# Nanobody mutations at a binding site on a BrnT family toxin

An arginine projecting from a helix was the most distinctive residue of this site on the target, a BrnT family toxin from Actinomycetes. The starting nanobody (VHH) surrounded it with acidic and hydrophobic side chains. All structures and binding outcomes described here came from computation, not from experiment.

Target sequence: MHCVCNTLLLVHSEIYWTERSEEHIARHGVDPEEVEDVVFCRPHWFSDGRQGTTLCHGVTRAGRYLLVVLAESAVVPSAWYCATARDMTAAERRLFLKRTS

Starting nanobody: EVQLVESGGGLVQAGGSLRLSCAASGFTFSDHSMDWYRQAPGKQRVVVASISSSGSIWYSNSVKGRFTISRDNAKNTVYLQMNSLKPEDTAVYYCAAEDQYGYDRDYWEYWGQGTQVTVSS

Predicted complex (target, then binder):
Amino acid sequence: MHCVCNTLLLVHSEIYWTERSEEHIARHGVDPEEVEDVVFCRPHWFSDGRQGTTLCHGVTRAGRYLLVVLAESAVVPSAWYCATARDMTAAERRLFLKRTS
Amino acid sequence: EVQLVESGGGLVQAGGSLRLSCAASGFTFSDHSMDWYRQAPGKQRVVVASISSSGSIWYSNSVKGRFTISRDNAKNTVYLQMNSLKPEDTAVYYCAAEDQYGYDRDYWEYWGQGTQVTVSS
């Protein structure tokens, strides 16, 4: 195991991927492995999103700063669904670095 | 007020080229991923090209190698250079700014009015 999950967030232990969700993030140049790095490895920071989503700001093992938008999977209990993922804006990265220093 | 205004459509012979422009105002353009969609007669809108805020580029298989998306953040404009046009490229082309936090119905925050492209054989 390369990463330590936050114990407060152990409710979700995996991301359920579909062809649709993989294709969606591929349009932003993001692959599933990068999303899993951000979600399951520190440093990262979770907050509430719109419409019952959860936002995860984090960094991949290669040093890429992403925002990941997560929802509850309708298919696999206790799994996330990746609604989208993209690079952080400059403002988001500055705030993230402050919060996770 | 947010506006997205497409231009550059028209009638062109098969094998020809067109360059579409989409001028944006009323939001922080440089922070948004921008997409080009098209809707052919009797079909649903489909995304054909995307360019992220960080410059990552994606094309659908139907246009890859023929279309080029680009953006100029200083002019708040996204472009679609369309080469080697085919009759099946005939559609209304739309520019859209992606919602930074949504998916599905909330995926695109802003839409343009569209510009008609007609490719004659």

Residues are numbered sequentially along each chain, not by an antibody scheme. The arginine, target R27, formed salt bridges with binder D35 and E98 and lay against binder V47 and W58. Binder E98 also hydrogen-bonded to target H28. Elsewhere, binder Y101 rested on target L55 and L67, while binder Q100, S54 and D31 met target R86, D87 and T89, respectively. Each mutant was made from, and compared with, the best design so far.

## W58Y

W58Y, in CDR2, was predicted to impair binding. The tryptophan had lain against target R27, whereas the tyrosine mutant could not be placed reliably on the target. The smaller ring may have offered the arginine too little surface.

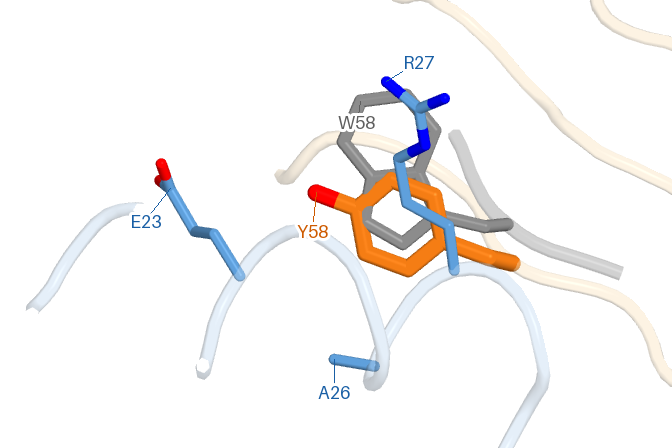
W58Y near target E23, A26 and R27, with the old side chain in gray, the new one in orange and target residues in blue. Only one of the repeated predictions is pictured each time, with dashes for its possible hydrogen bonds; some don't hold up in repeat predictions, and the text doesn't count them.

## S33H

Predicted affinity fell sharply with S33H in CDR1. The serine had only grazed target H28, and the mutant gave no dependable model of the complex. An imidazole ring was possibly too bulky for this position.

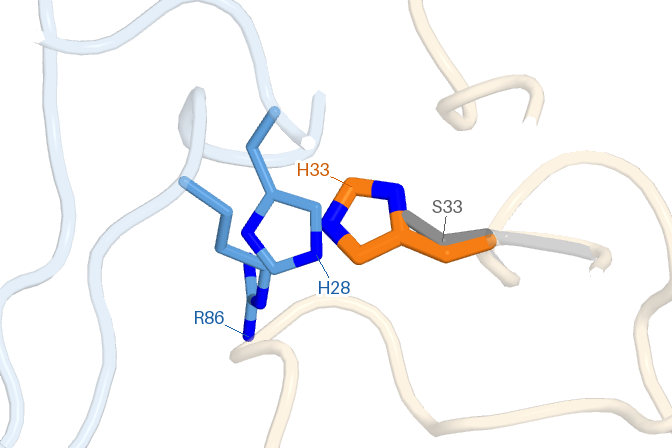
S33H laid onto the earlier design's pose, beside target H28 and R86.

## W58E

W58E lowered predicted affinity. It removed the indole that lay against target R27 and left the binding mode uncertain. Although glutamate can pair with arginine, binder D35 and E98 already supplied negative charge, so a broad ring was probably more useful here.

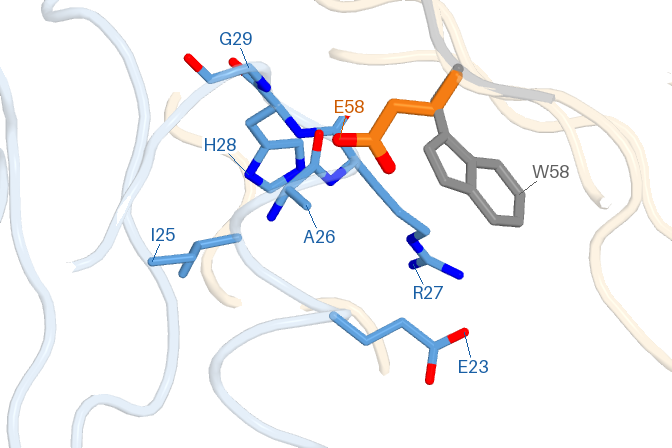
W58E superimposed on the earlier design's pose, with target E23 and I25 through G29.

## Q100Y

The CDR3 mutant Q100Y had lower predicted affinity. The glutamine had been linked to target R86 by a backbone hydrogen bond, and no trustworthy pose emerged with tyrosine. A backbone bond need not depend on the side chain, so this contact did not explain the loss.

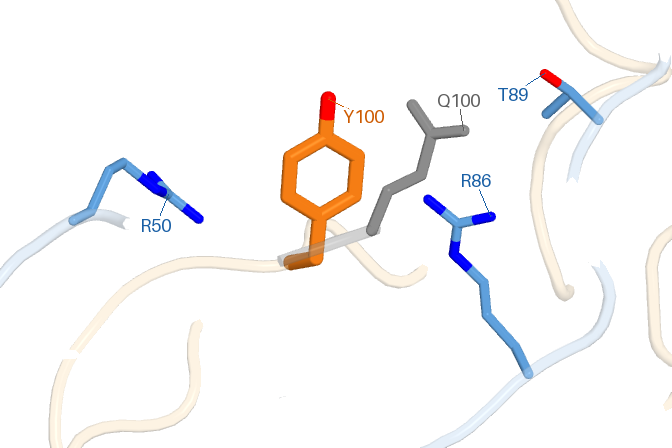
Q100Y laid onto the earlier design's pose, near target R50, R86 and T89.

## D35T

D35T, in CDR1, was predicted to impair binding severely. The aspartate had formed a salt bridge with target R27, which neutral threonine cannot make. The mutant's position on the target was unresolved, but loss of the charge pair was a likely cause.

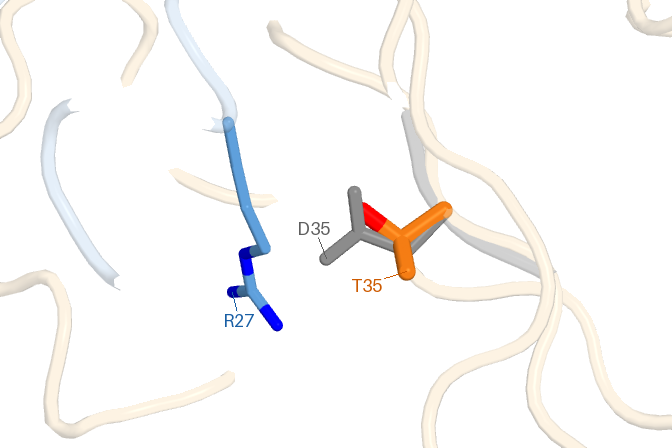
D35T and target R27, with the mutant overlaid on the earlier design's pose.

## S33N

Predicted affinity fell with S33N. The serine's contact with target H28 had been marginal, and the asparagine mutant could not be modelled with confidence, leaving the cause unclear. The starting nanobody remained the best design so far.

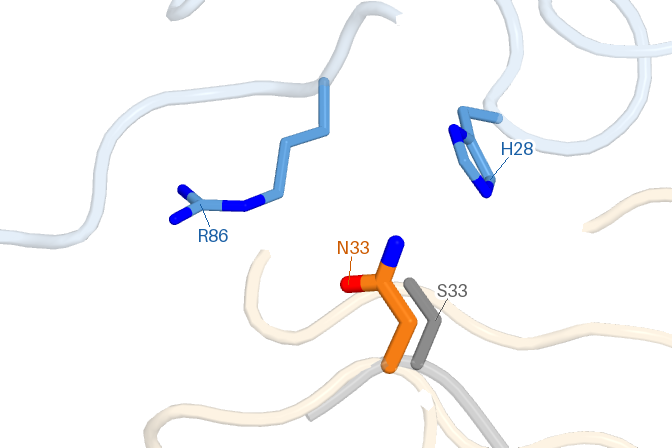
S33N beside target H28 and R86.

## S56Y

S56Y, in CDR2, was predicted to improve binding and was carried forward. The serine had just brushed target H28, G29 and R64, whereas the tyrosine packed against R27, H28 and G29. Its ring presumably covered the end of the helix more fully than a short side chain could.

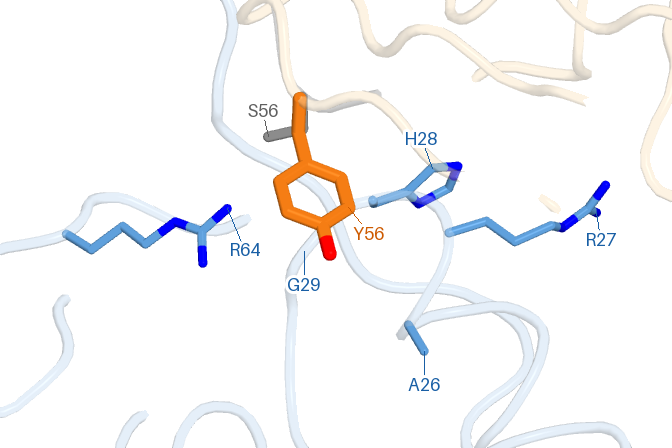
S56Y with target A26, R27, H28, G29 and R64.

## D106W

Predicted affinity was much lower for D106W in CDR3. The aspartate had made only slight contact with target R20, and the tryptophan found no stable partner. Binder Y101 gained packing against target R50, and binder G102 gained backbone hydrogen bonds to target H24 and T84. However, binder D31, Y103 and Y107 lost their packing against target T89, T53 and R20, respectively, suggesting a costly rearrangement beyond the mutated position.

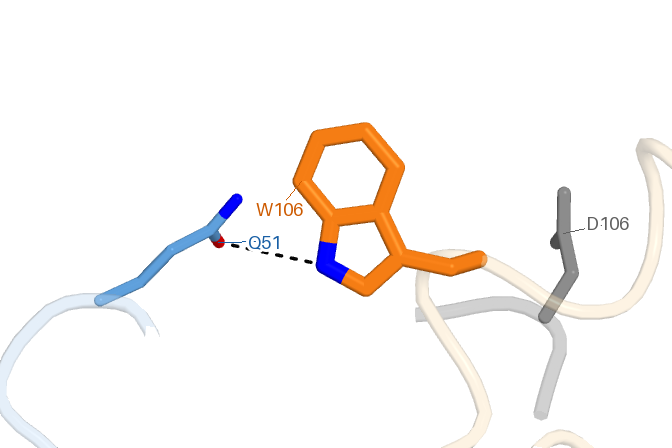
D106W near target Q51, with the old binder laid onto the new pose.

## Q100W

Q100W caused a large fall in predicted affinity. The glutamine's backbone hydrogen bond to target R86 could not be assessed in the mutant, whose placement was uncertain. Together with Q100Y, this suggested that the position accommodated aromatic bulk poorly.

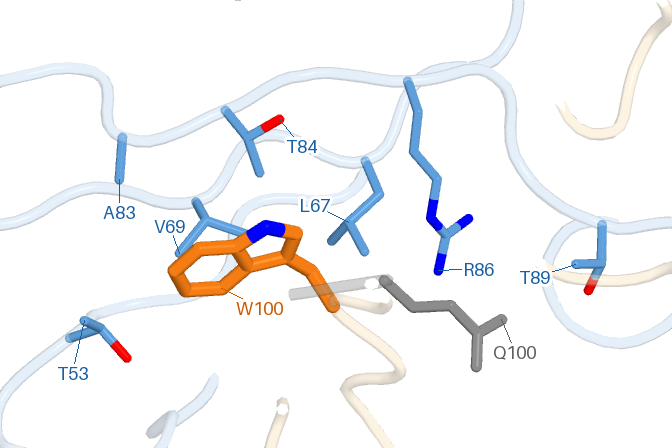
Q100W among target residues including T53, L67, V69, T84 and R86.

## Y103G

Predicted affinity rose with Y103G in CDR3, making S56Y+Y103G the best design so far. The tyrosine had packed against target Q51 and T53, while the glycine only skimmed H24, A83 and T84. Neighbouring binder D104 took over packing against target R20 and H24 from binder Y107 and gained a backbone-to-backbone hydrogen bond with target A83. Glycine's small size and flexibility may have let the loop settle into this arrangement.

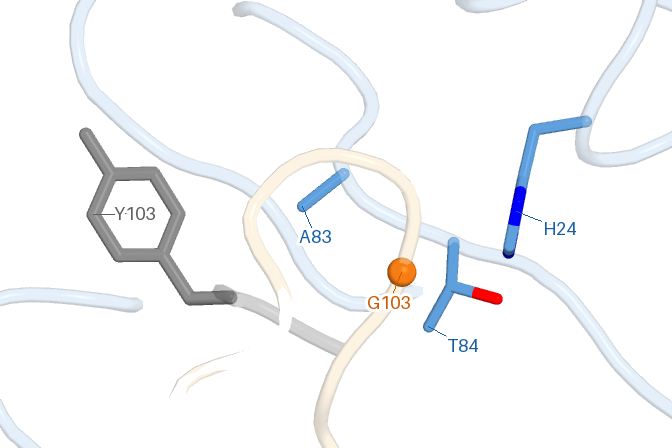
Y103G with target H24, A83 and T84, the old binder overlaid on the new pose.

## D104Y

D104Y left predicted affinity about the same and was not kept. This CDR3 aspartate had packed against target R20 and H24 and hydrogen-bonded to Y81 and the A83 backbone. The tyrosine lay against target A71 and Y81 instead, and this packing apparently offset the lost contacts.

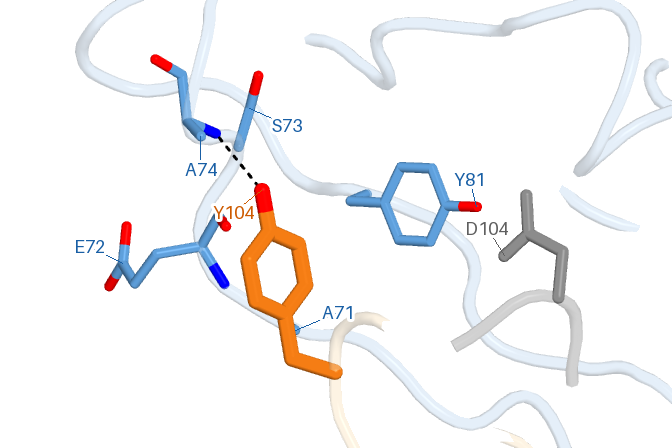
D104Y near target A71 through A74 and Y81, with the old binder laid onto the new pose.

## Y56T

Y56T was predicted to impair binding greatly. Where the tyrosine had spanned target R27, H28 and G29, threonine reached only H28. Like the original serine, it seemed too short to cover this patch.

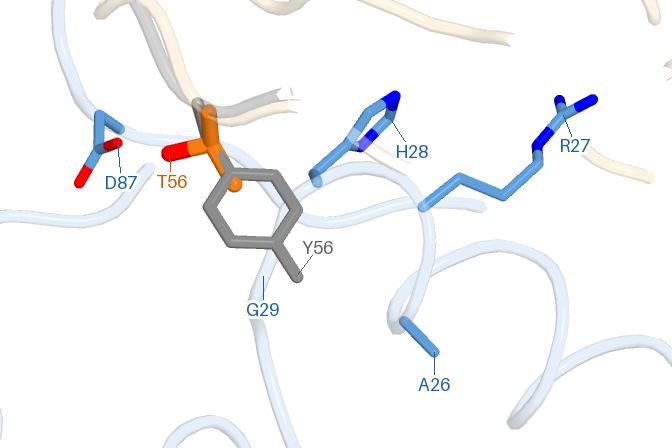
Y56T with target A26 through G29 and D87.

## S50W

Predicted affinity dropped steeply with S50W in CDR2. The serine had lightly touched target R27, and the mutant yielded no credible complex. Tryptophan may have crowded the space that the arginine occupied among the binder's side chains.

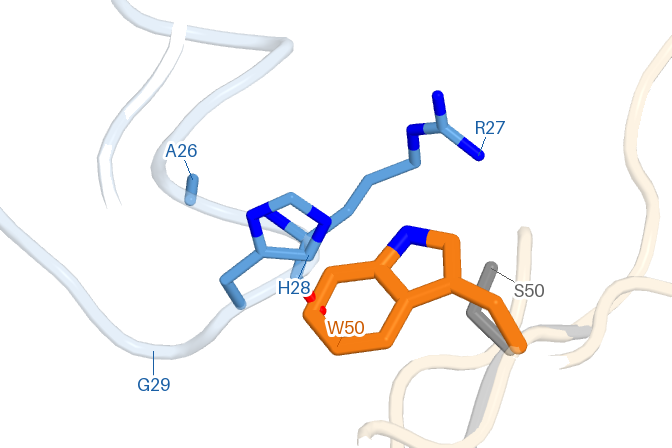
S50W superimposed on the earlier design's pose, beside target A26 through G29.

## Y101E

Predicted affinity was essentially unchanged by Y101E in CDR3, so tyrosine was retained. The ring had rested on target L55 and L67. Glutamate kept the L55 contact and engaged target R50 through packing, a salt bridge and a hydrogen bond to its backbone. These interactions plausibly compensated for the lost hydrophobic surface.

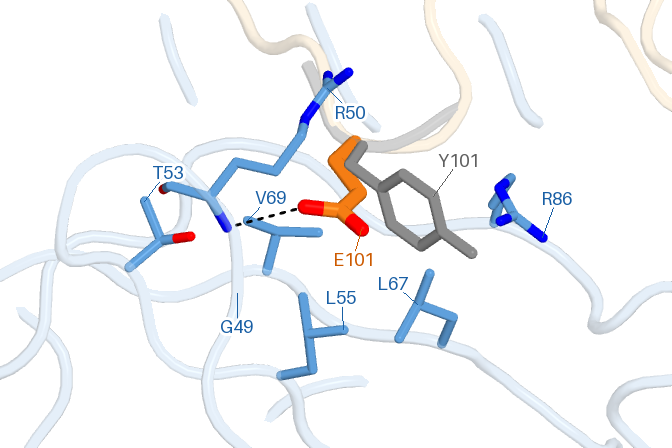
Y101E among target residues including R50, L55 and L67.

## W58E

In the S56Y+Y103G background, W58E gave far lower predicted affinity. Tryptophan had still packed against target R27, and the glutamate mutant again lacked a reliable pose. Binder Y56, which touched the same arginine, apparently could not stand in for the indole.

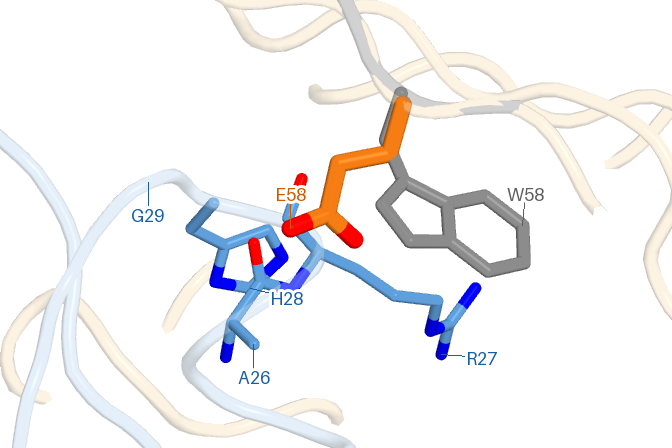
W58E laid onto the earlier design's pose, with target A26 through G29.

## Y107N

Predicted affinity was higher with Y107N in CDR3, and the mutation joined S56Y+Y103G. By this stage the tyrosine only grazed target R50 and Q51, and the asparagine made no persistent contact with the target. The contacts did not account for the gain.

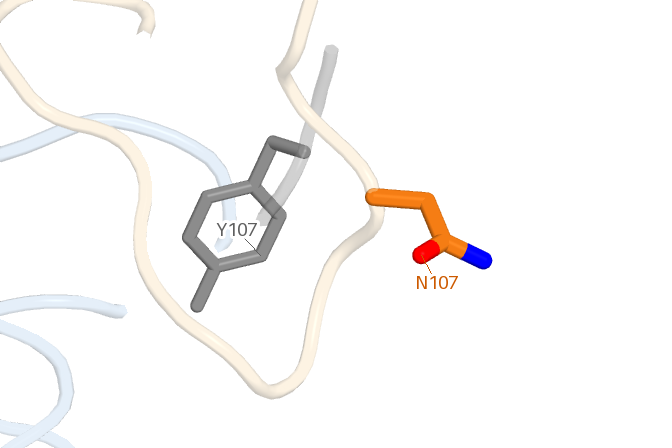
Y107N with the old binder laid onto the new pose and no target residue close enough to draw.

## Y101N

Y101N was predicted to impair binding. In this background, tyrosine packed against target L55 and L67 and hydrogen-bonded to E92, whereas asparagine offered only a hydrogen bond to target R86. Unlike glutamate, it formed no salt bridge to offset the lost packing, which may explain the difference.

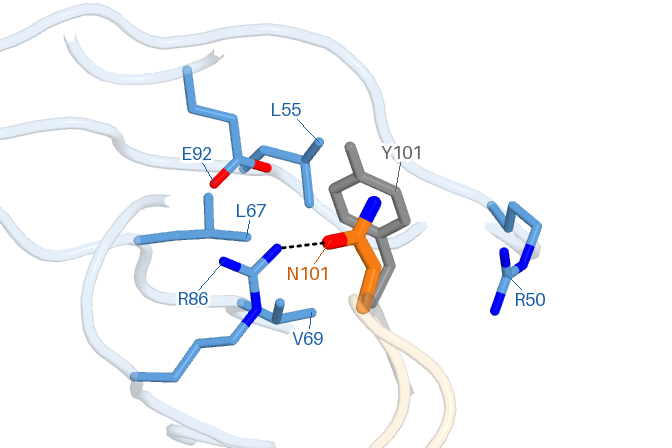
Y101N with target R50, L55, L67, V69, R86 and E92.

## S33N

Added to S56Y+Y103G+Y107N, S33N made little difference to predicted affinity and was not kept. Asparagine turned the serine's faint contact with target H28 into a hydrogen bond, but binder Y101 lost its hydrogen bond to target E92. These changes may have cancelled out. Since S33N had lowered predicted affinity in the starting nanobody, its effect appeared to depend on the background.

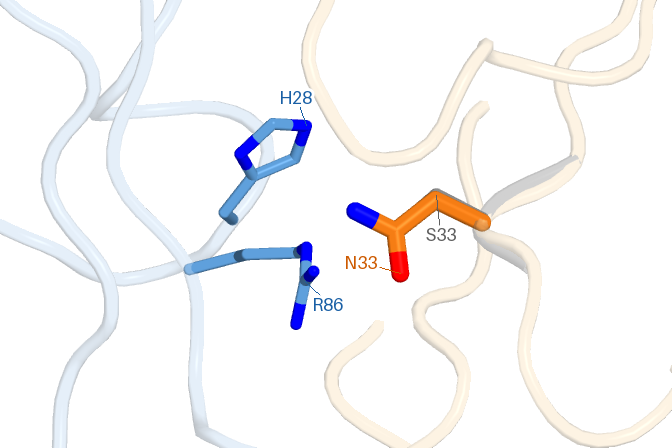
S33N next to target H28 and R86.

## The final design and what the predictions favored

The best design overall was S56Y+Y103G+Y107N, with a confidently modelled interface and much higher predicted affinity than the starting nanobody.

Final sequence: EVQLVESGGGLVQAGGSLRLSCAASGFTFSDHSMDWYRQAPGKQRVVVASISSSGYIWYSNSVKGRFTISRDNAKNTVYLQMNSLKPEDTAVYYCAAEDQYGGDRDNWEYWGQGTQVTVSS

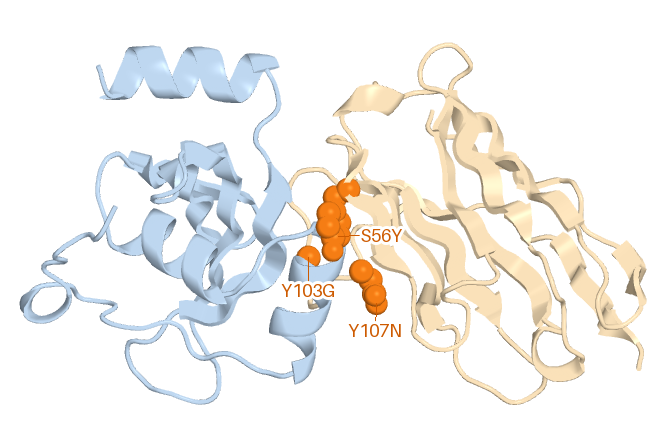
The whole final complex, with the target in pale blue, the binder in pale orange and the side chains that differ from the start as orange spheres.

The predictions favored a binder that enclosed target R27 and H28 with both negative charge and aromatic surface. Binder D35 and E98 supplied the charge, although E98 was never varied, and W58 and Y56 supplied the rings. Neutral threonine at position 35, or smaller side chains at 56 and 58, lowered predicted affinity. Binder positions 33 and 50 suited serine, with S50 hydrogen-bonding to target R27 in the final model.

In CDR3, the predictions favored glycine at 103 and asparagine at 107 over tyrosine. Binder position 101 accepted either a ring on target L55 and L67 or an acid paired with target R50, but fared worse with asparagine. Position 104 accepted aspartate or tyrosine, each with its own set of contacts. Added bulk was predicted to help only at binder position 56, and the models argued against introducing large rings at 33, 50, 100 and 106.